Target, a TIR domain-containing protein from Chloroflexota: MKRSKLPADIFLIHAHQDRDSVHKLYQRLLRDGMHVWLDVEDLQPGQDWQNEIRNALLKSDVVIVCLTKQFDAKKGYRHEELKLALEKSKLLPDDEVFIIPVRLEACDMPDSLGHLHRVDLFEEGGYKKLLRALRKLTAMK

Starting design, a 63-residue minibinder: MITFEEALEEFFKEALVYFRLLLGEGKYFKLSPEQKRQAVRDFREFVRYKFERMIERYEEANQ

Co-folded model of the target and the binder:
Amino acid sequence: MKRSKLPADIFLIHAHQDRDSVHKLYQRLLRDGMHVWLDVEDLQPGQDWQNEIRNALLKSDVVIVCLTKQFDAKKGYRHEELKLALEKSKLLPDDEVFIIPVRLEACDMPDSLGHLHRVDLFEEGGYKKLLRALRKLTAMK
Amino acid sequence: MITFEEALEEFFKEALVYFRLLLGEGKYFKLSPEQKRQAVRDFREFVRYKFERMIERYEEANQ
Repeated sequence: MKRSKLPADIFLIHAHQDRDSVHKLYQRLLRDGMHVWLDVEDLQPGQDWQNEIRNALLKSDVVIVCLTKQFDAKKGYRHEELKLALEKSKLLPDDEVFIIPVRLEACDMPDSLGHLHRVDLFEEGGYKKLLRALRKLTAMK
Repeated sequence: MITFEEALEEFFKEALVYFRLLLGEGKYFKLSPEQKRQAVRDFREFVRYKFERMIERYEEANQ
């Protein structure tokens, strides 16, 4: 019987304007063996866009919220994704890690996420800290 | 290491969370007929995916 660790299913929430930076993070996570959903890379022709994004988020074990100074721009699908992730988080046990805020640059934390421990990718060791957290979640699940 | 019962309980919790978020509290019955058909397809796919992931994780944990 083959023995393997199954990766956590990860969803990335990000502002549209941050697509290039988020794509770099996405590629690093893929190279390190994570199962990551990114709306541009994982959509298939003919799929219901909004429904598929919602389904991918709900299937996920963890949601990474990619924060920049641009994240709080009003309107757009990302606010619905964050709202859904927060609603799901409220239904989970308090000690379960479902949402990880990740700052791609120095920026203010949204009020809805200020109570959560964050990862700052722009600091030395930030990505390794994120990767360790994700691997710990995989081992628990 | 987990027992199969523990793995199955976690699966049911996840299915219930999905239901409460999207279909509970009367939400399903307010959908149009086409929306109801899509909601059933979506729920079926969610359950299929999470059940298979639960089995994979159970087998990994217990060889």

The site spans two helical stretches of the target, one carrying Asn51, Arg54, Leu58 and Lys59, the other Leu84, Glu87, Lys88 and Leu91. Nearby lie Asp9 on a strand and Asp61 and Glu96 in loops. The binder meets this surface with two helices. All structures and binding effects here are computed, not measured, and may be mistaken. Each candidate is compared with the template, the best design so far.

What does I2V/F46V/E60A do? The binder's Ile2 has no lasting target contact. In helix 2, Phe46 rests against the target's Leu58 and Lys59, and Glu60 grazes Ser4 and Lys5.

Prediction: A gain, making this the template. Val46 keeps the same partners, and the binder's Tyr18 adds hydrogen bonds to the target's Lys88 and Leu58 backbone. A smaller side chain may let the helices settle closer, though no mutation is tested alone.

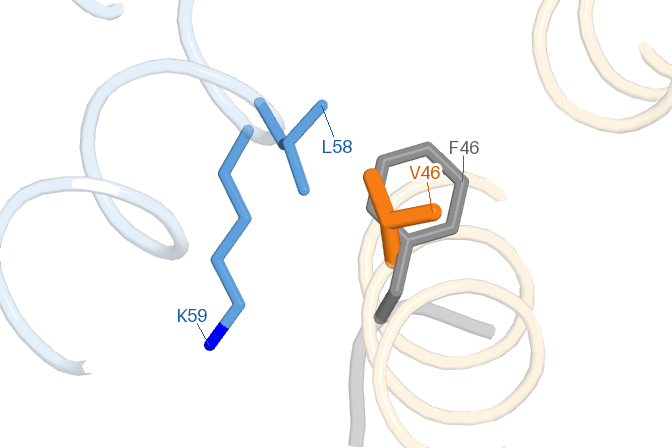
F46V beside the target's Leu58 and Lys59, with the old side chain gray, the new one orange and target residues blue. Dashes in these pictures mark polar contacts in a single prediction; the text goes by what most predictions agree on, which may be fewer bonds.

How does R20A/E45K fare? Arg20, in helix 1, lies against the target's Leu91, and Glu45, in helix 2, forms a salt bridge with Lys59.

Prediction: The candidate posts a loss. Lys45 pairs with the target's Glu52 instead, and Ala20 hardly reaches Leu91. Either the lost bridge or the thinner packing could be responsible.

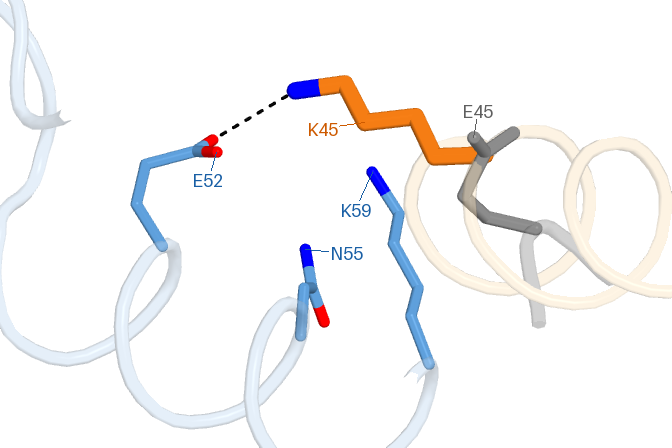
E45K with the target's Glu52, Asn55 and Lys59.

What about F19R, at a helix 1 position with no regular target contact?

Prediction: It brings a gain and is carried forward. Arg19 makes no regular contact either, so the interface offers no explanation.

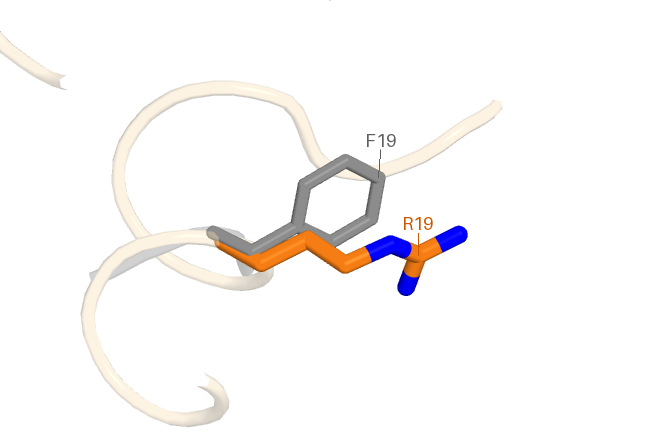
F19R, with no target residue close enough to draw.

What happens with L22I/Q38F? Leu22, in helix 1, touches the target's Leu58, while Gln38, in helix 2, hydrogen-bonds to Asn51.

Prediction: A large loss, with no reliable binding arrangement. Phenylalanine cannot make glutamine's hydrogen bond, and isoleucine branches closer to the backbone than leucine. Either might spoil the fit.

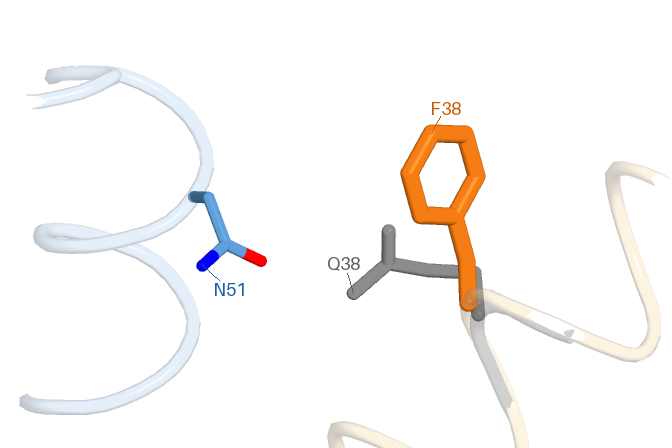
Q38F near the target's Asn51, with the candidate overlaid on the template's pose.

What does K27D change? Lys27 sits in the loop between the binder's helices and brushes the target's Glu87.

Prediction: The result is a loss. Asp27 makes no lasting contact, and the binder's Val17 and Leu21 lose touch with the target's Leu92 and Leu84, respectively. A negative charge is probably unwelcome near Glu87.

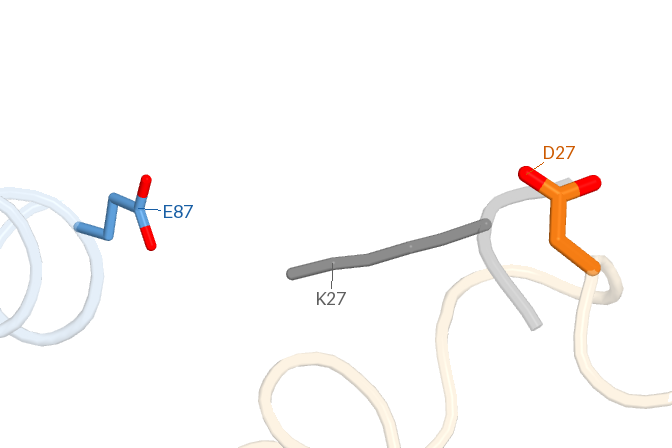
K27D and the target's Glu87.

And E14R? Glu14, in helix 1, lies near the target's Asp61, which is also negative.

Prediction: This reversal gives a loss. Arg14 finds a salt bridge with the target's Glu96, but the binder's Tyr18 comes away from Leu58 and loses its hydrogen bond to Lys88. The new pairing may come at the expense of the surrounding fit.

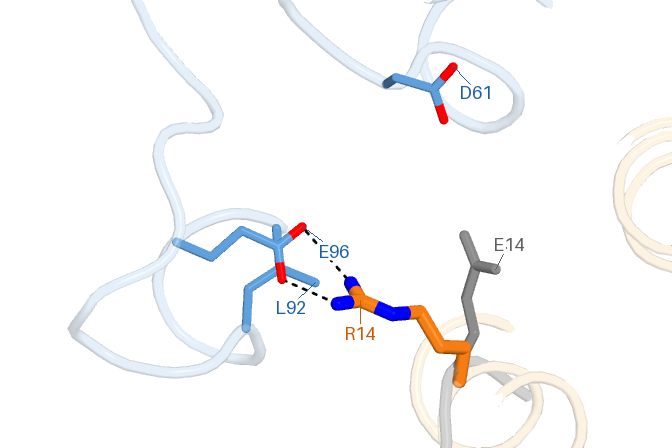
E14R among the target's Asp61, Leu92 and Glu96.

Where does V17T/R20I/E45G lead? The binder's Val17 nestles against the target's Leu91 and Leu92, Arg20 against Leu91, and Glu45 bridges to Lys59.

Prediction: To a large loss, without a dependable pose. Threonine brings a hydroxyl to a greasy patch, while glycine removes the bridge and may loosen helix 2. The individual costs cannot be separated.

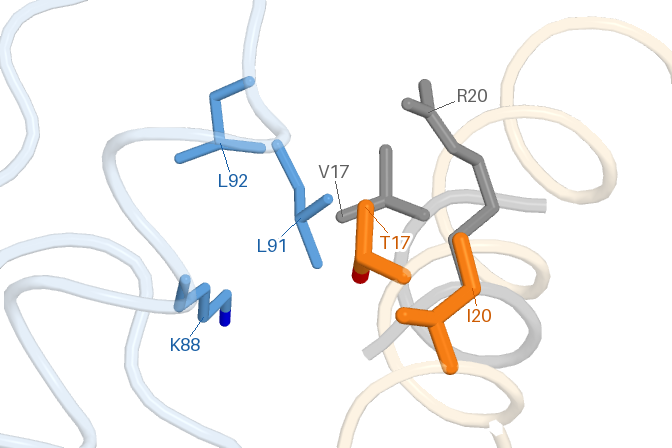
V17T and R20I by the target's Lys88, Leu91 and Leu92.

How does Y18V/D42G compare? Tyr18 packs and hydrogen-bonds with the target's Leu58 and Lys88. Asp42, in helix 2, touches Leu58 and forms a salt bridge with Arg54.

Prediction: The pair yields a gain and becomes the template. Val18 has no regular contact, and Gly42 only skims Arg54 and Asn55. However, the binder's Leu22 now reaches Arg54, Val46 reaches Asn55, and Glu14 pairs with Lys141. Removing bulk may allow closer seating.

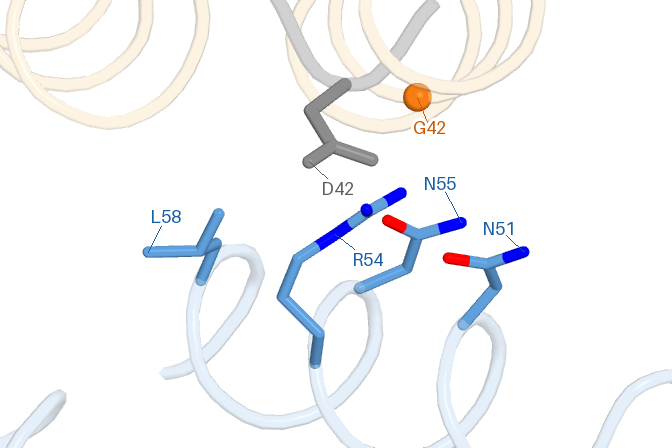
D42G facing the target's Asn51, Arg54, Asn55 and Leu58.

What comes of L23I/Q35E? Neither Leu23, in helix 1, nor Gln35, in helix 2, consistently touches the target.

Prediction: A large loss follows. The binder adopts a different pose, with Ile23 against the target's Pro93 and Glu35 still unengaged. The contacts do not reveal why it moves.

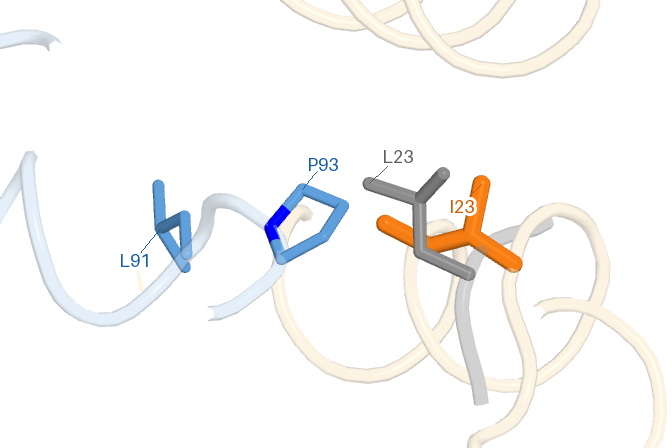
L23I with the target's Leu91 and Pro93, the two binders superimposed.

What is the effect of M1W/V46W/A60D? The binder's Met1 has no regular contact, Val46 sits against the target's Asn55, Leu58 and Lys59, and Ala60 against Leu6.

Prediction: Together they give a loss. Trp46 hydrogen-bonds to the Leu58 backbone but leaves Asn55, and the binder's Glu14 trades Lys141 for Lys88. Asp60 adds hydrogen bonds to Ser4 and the Lys5 backbone, while Trp1 only grazes the target. The added bonds apparently fail to offset the altered fit.

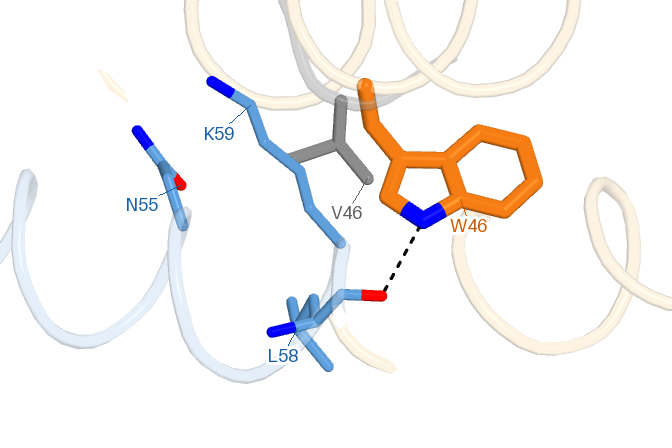
V46W with the target's Asn55, Leu58 and Lys59.

What does V46W do alone, replacing the same valine against Asn55, Leu58 and Lys59?

Prediction: The loss is large. Trp46 again bonds to the Leu58 backbone, but the pose shifts, separating the binder's Tyr49 from Asp9 and Glu14 from Lys141. Tryptophan seems too bulky here, and the previous candidate's other mutations may have cushioned it.

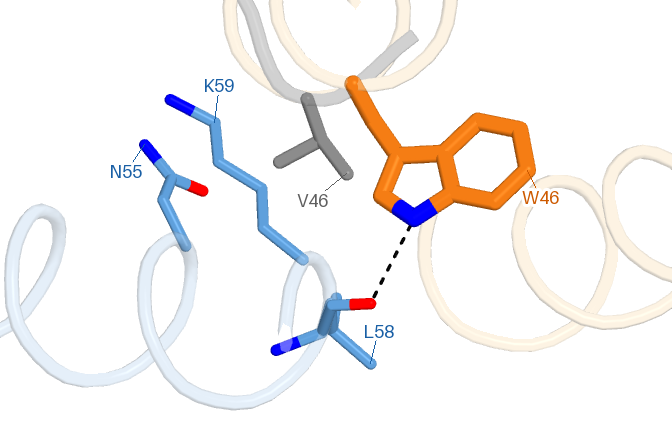
V46W alone, beside the target's Asn55, Leu58 and Lys59.

How about K50L/A60V? Lys50, in helix 2, hydrogen-bonds to the backbone of the target's Lys59 and lies near the like-charged Lys88. Ala60 touches Leu6.

Prediction: This is a large loss. The binder docks differently, and neither new residue holds a contact. Leucine's side chain cannot donate a hydrogen bond, a plausible cause, though Val60 may contribute.

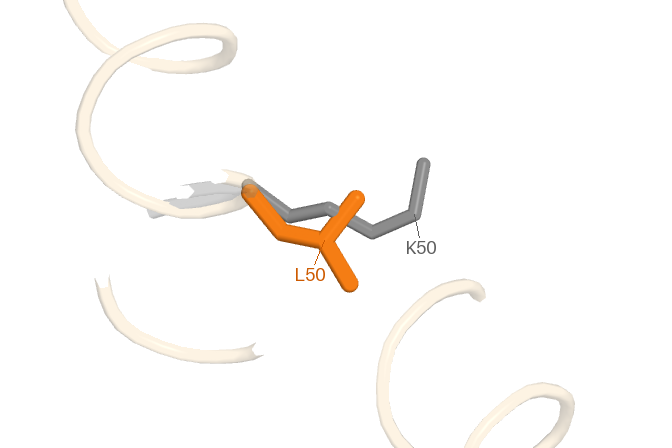
K50L in the superimposed binders, with no target residue close enough to draw.

What does E10Y/K13R bring? Neither Glu10 nor Lys13, both in helix 1, keeps a contact with the target.

Prediction: A gain, and the template takes both mutations. Arg13 lies along the target's Leu92 and bridges to Glu96, Tyr10 skims Asp61 and Glu96, and the binder's Glu14 switches from Lys141 to Lys88. Arginine's reach and the removal of an acid near these acidic loops could both help.

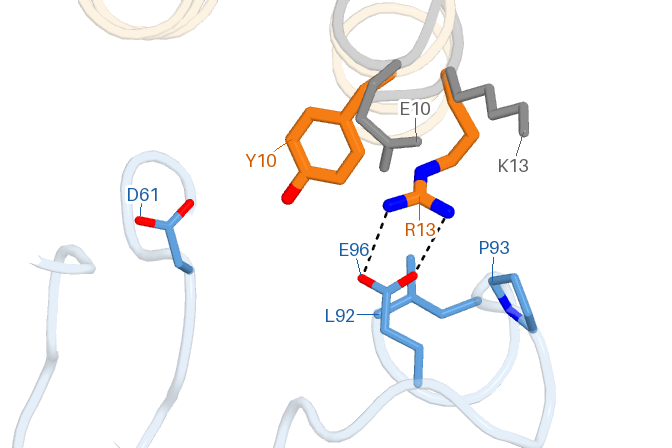
K13R and E10Y near the target's Asp61, Leu92, Pro93 and Glu96.

What happens with M1G? The binder's first residue has no lasting target contact.

Prediction: Essentially no change, so Met1 stays. Gly1 is equally unengaged, as suits a loose chain end.

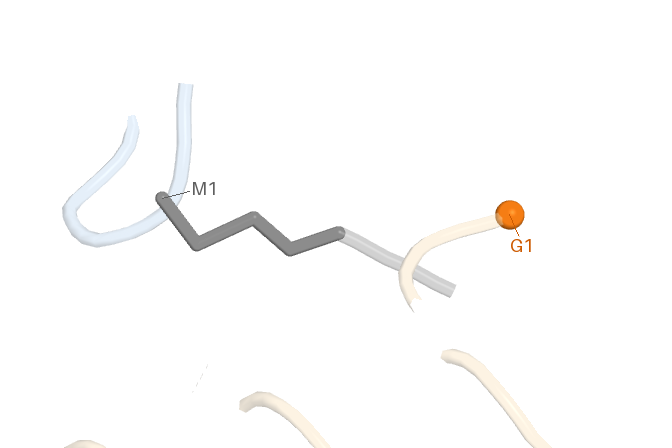
M1G in the superimposed binders, with no target residue close enough to draw.

How does Y10M/L22F turn out? Tyr10 lightly touches the target's Asp61 and Glu96, and Leu22 rests on Arg54 and Leu58.

Prediction: It comes out as a loss. Met10 has no regular contact. Phe22 keeps leucine's partners, but the binder's Arg13 leaves Leu92 and Leu21 leaves Leu84. The ring may nudge helix 1 away, or Tyr10 may be missed.

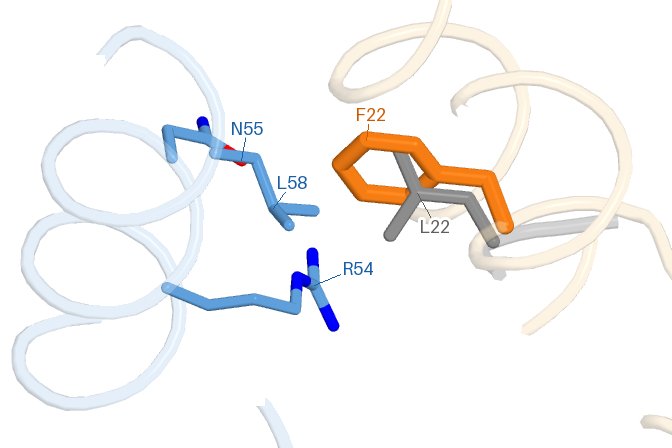
L22F against the target's Arg54, Asn55 and Leu58.

What follows from G42N/Y58W? Gly42 skims the target's Arg54 and Asn55, while the binder's Tyr58, late in helix 2, has no regular contact.

Prediction: Little difference, and the template stands. Asn42 hydrogen-bonds to Asn51 and Asn55, but the binder's Gln38 loses its bond to Asn51 and Leu22 leaves Arg54. Trp58 remains unengaged. The exchanges may simply cancel.

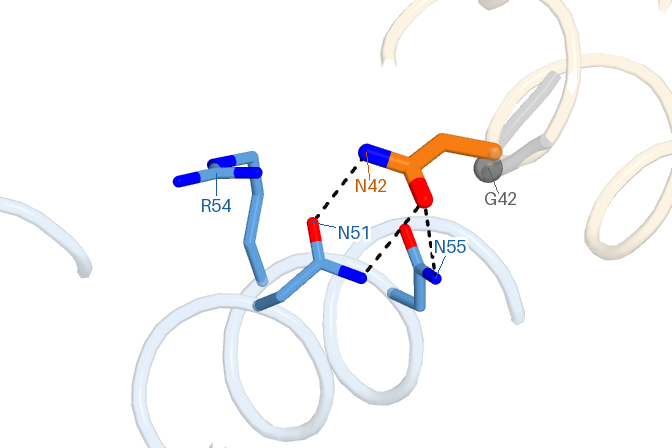
G42N with the target's Asn51, Arg54 and Asn55.

And R20E, where the binder's arginine lies against the target's Leu91?

Prediction: About even, so Arg20 is retained. Glu20 also rests on Leu91, suggesting that the side chain's carbon stem matters more than its charge.

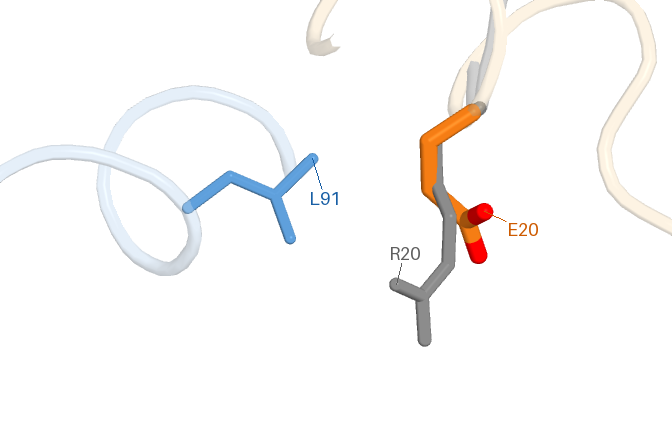
R20E beside the target's Leu91.

The best design overall is the E10Y/K13R candidate. It carries I2V/E10Y/K13R/Y18V/F19R/D42G/F46V/E60A and shows a large predicted gain over the start, with a confidently modelled interface.

Final design: MVTFEEALEYFFREALVVRRLLLGEGKYFKLSPEQKRQAVRGFREVVRYKFERMIERYEAANQ

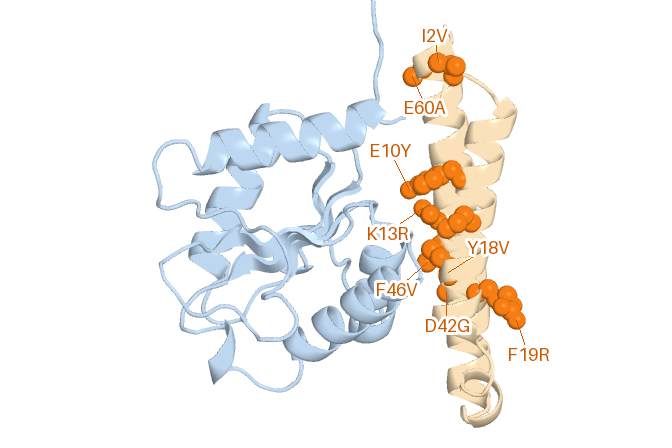
The final complex, with the target pale blue, the binder pale orange and side chains that differ from the start as orange spheres.

For this target, the predictions favor a compact hydrophobic contact surface edged with charges. On binder helix 1, Val17 and Leu21 cover the patch around the target's Lys88 and Leu91, and Leu22 meets Arg54 and Leu58. Position 20 accepts either charge on a long side chain. Arg13 and Glu14 pair with Glu96 and Lys88, and the loop's Lys27 pairs with Glu87.

On helix 2, the predictions favor a small hydrophobic residue at 46, with Gln38 bonding to the target's Asn51 and Glu45 to Lys59. Lys50 and Arg53 bond to the target's backbone, and Tyr49, Arg53 and Arg57 gather around Asp9. These last three are never varied, so their role rests on the modelled structure alone. Small residues at 18 and 42 do well together.

The predictions disfavor tryptophan at 46, aspartate at 27 and arginine at 14. Replacing Val17, Leu22, Leu23, Gln35, Gln38, Glu45 or Lys50 also looks risky, though that evidence comes only from combined mutations. An added hydrogen bond or salt bridge seems worth little if the surrounding fit suffers.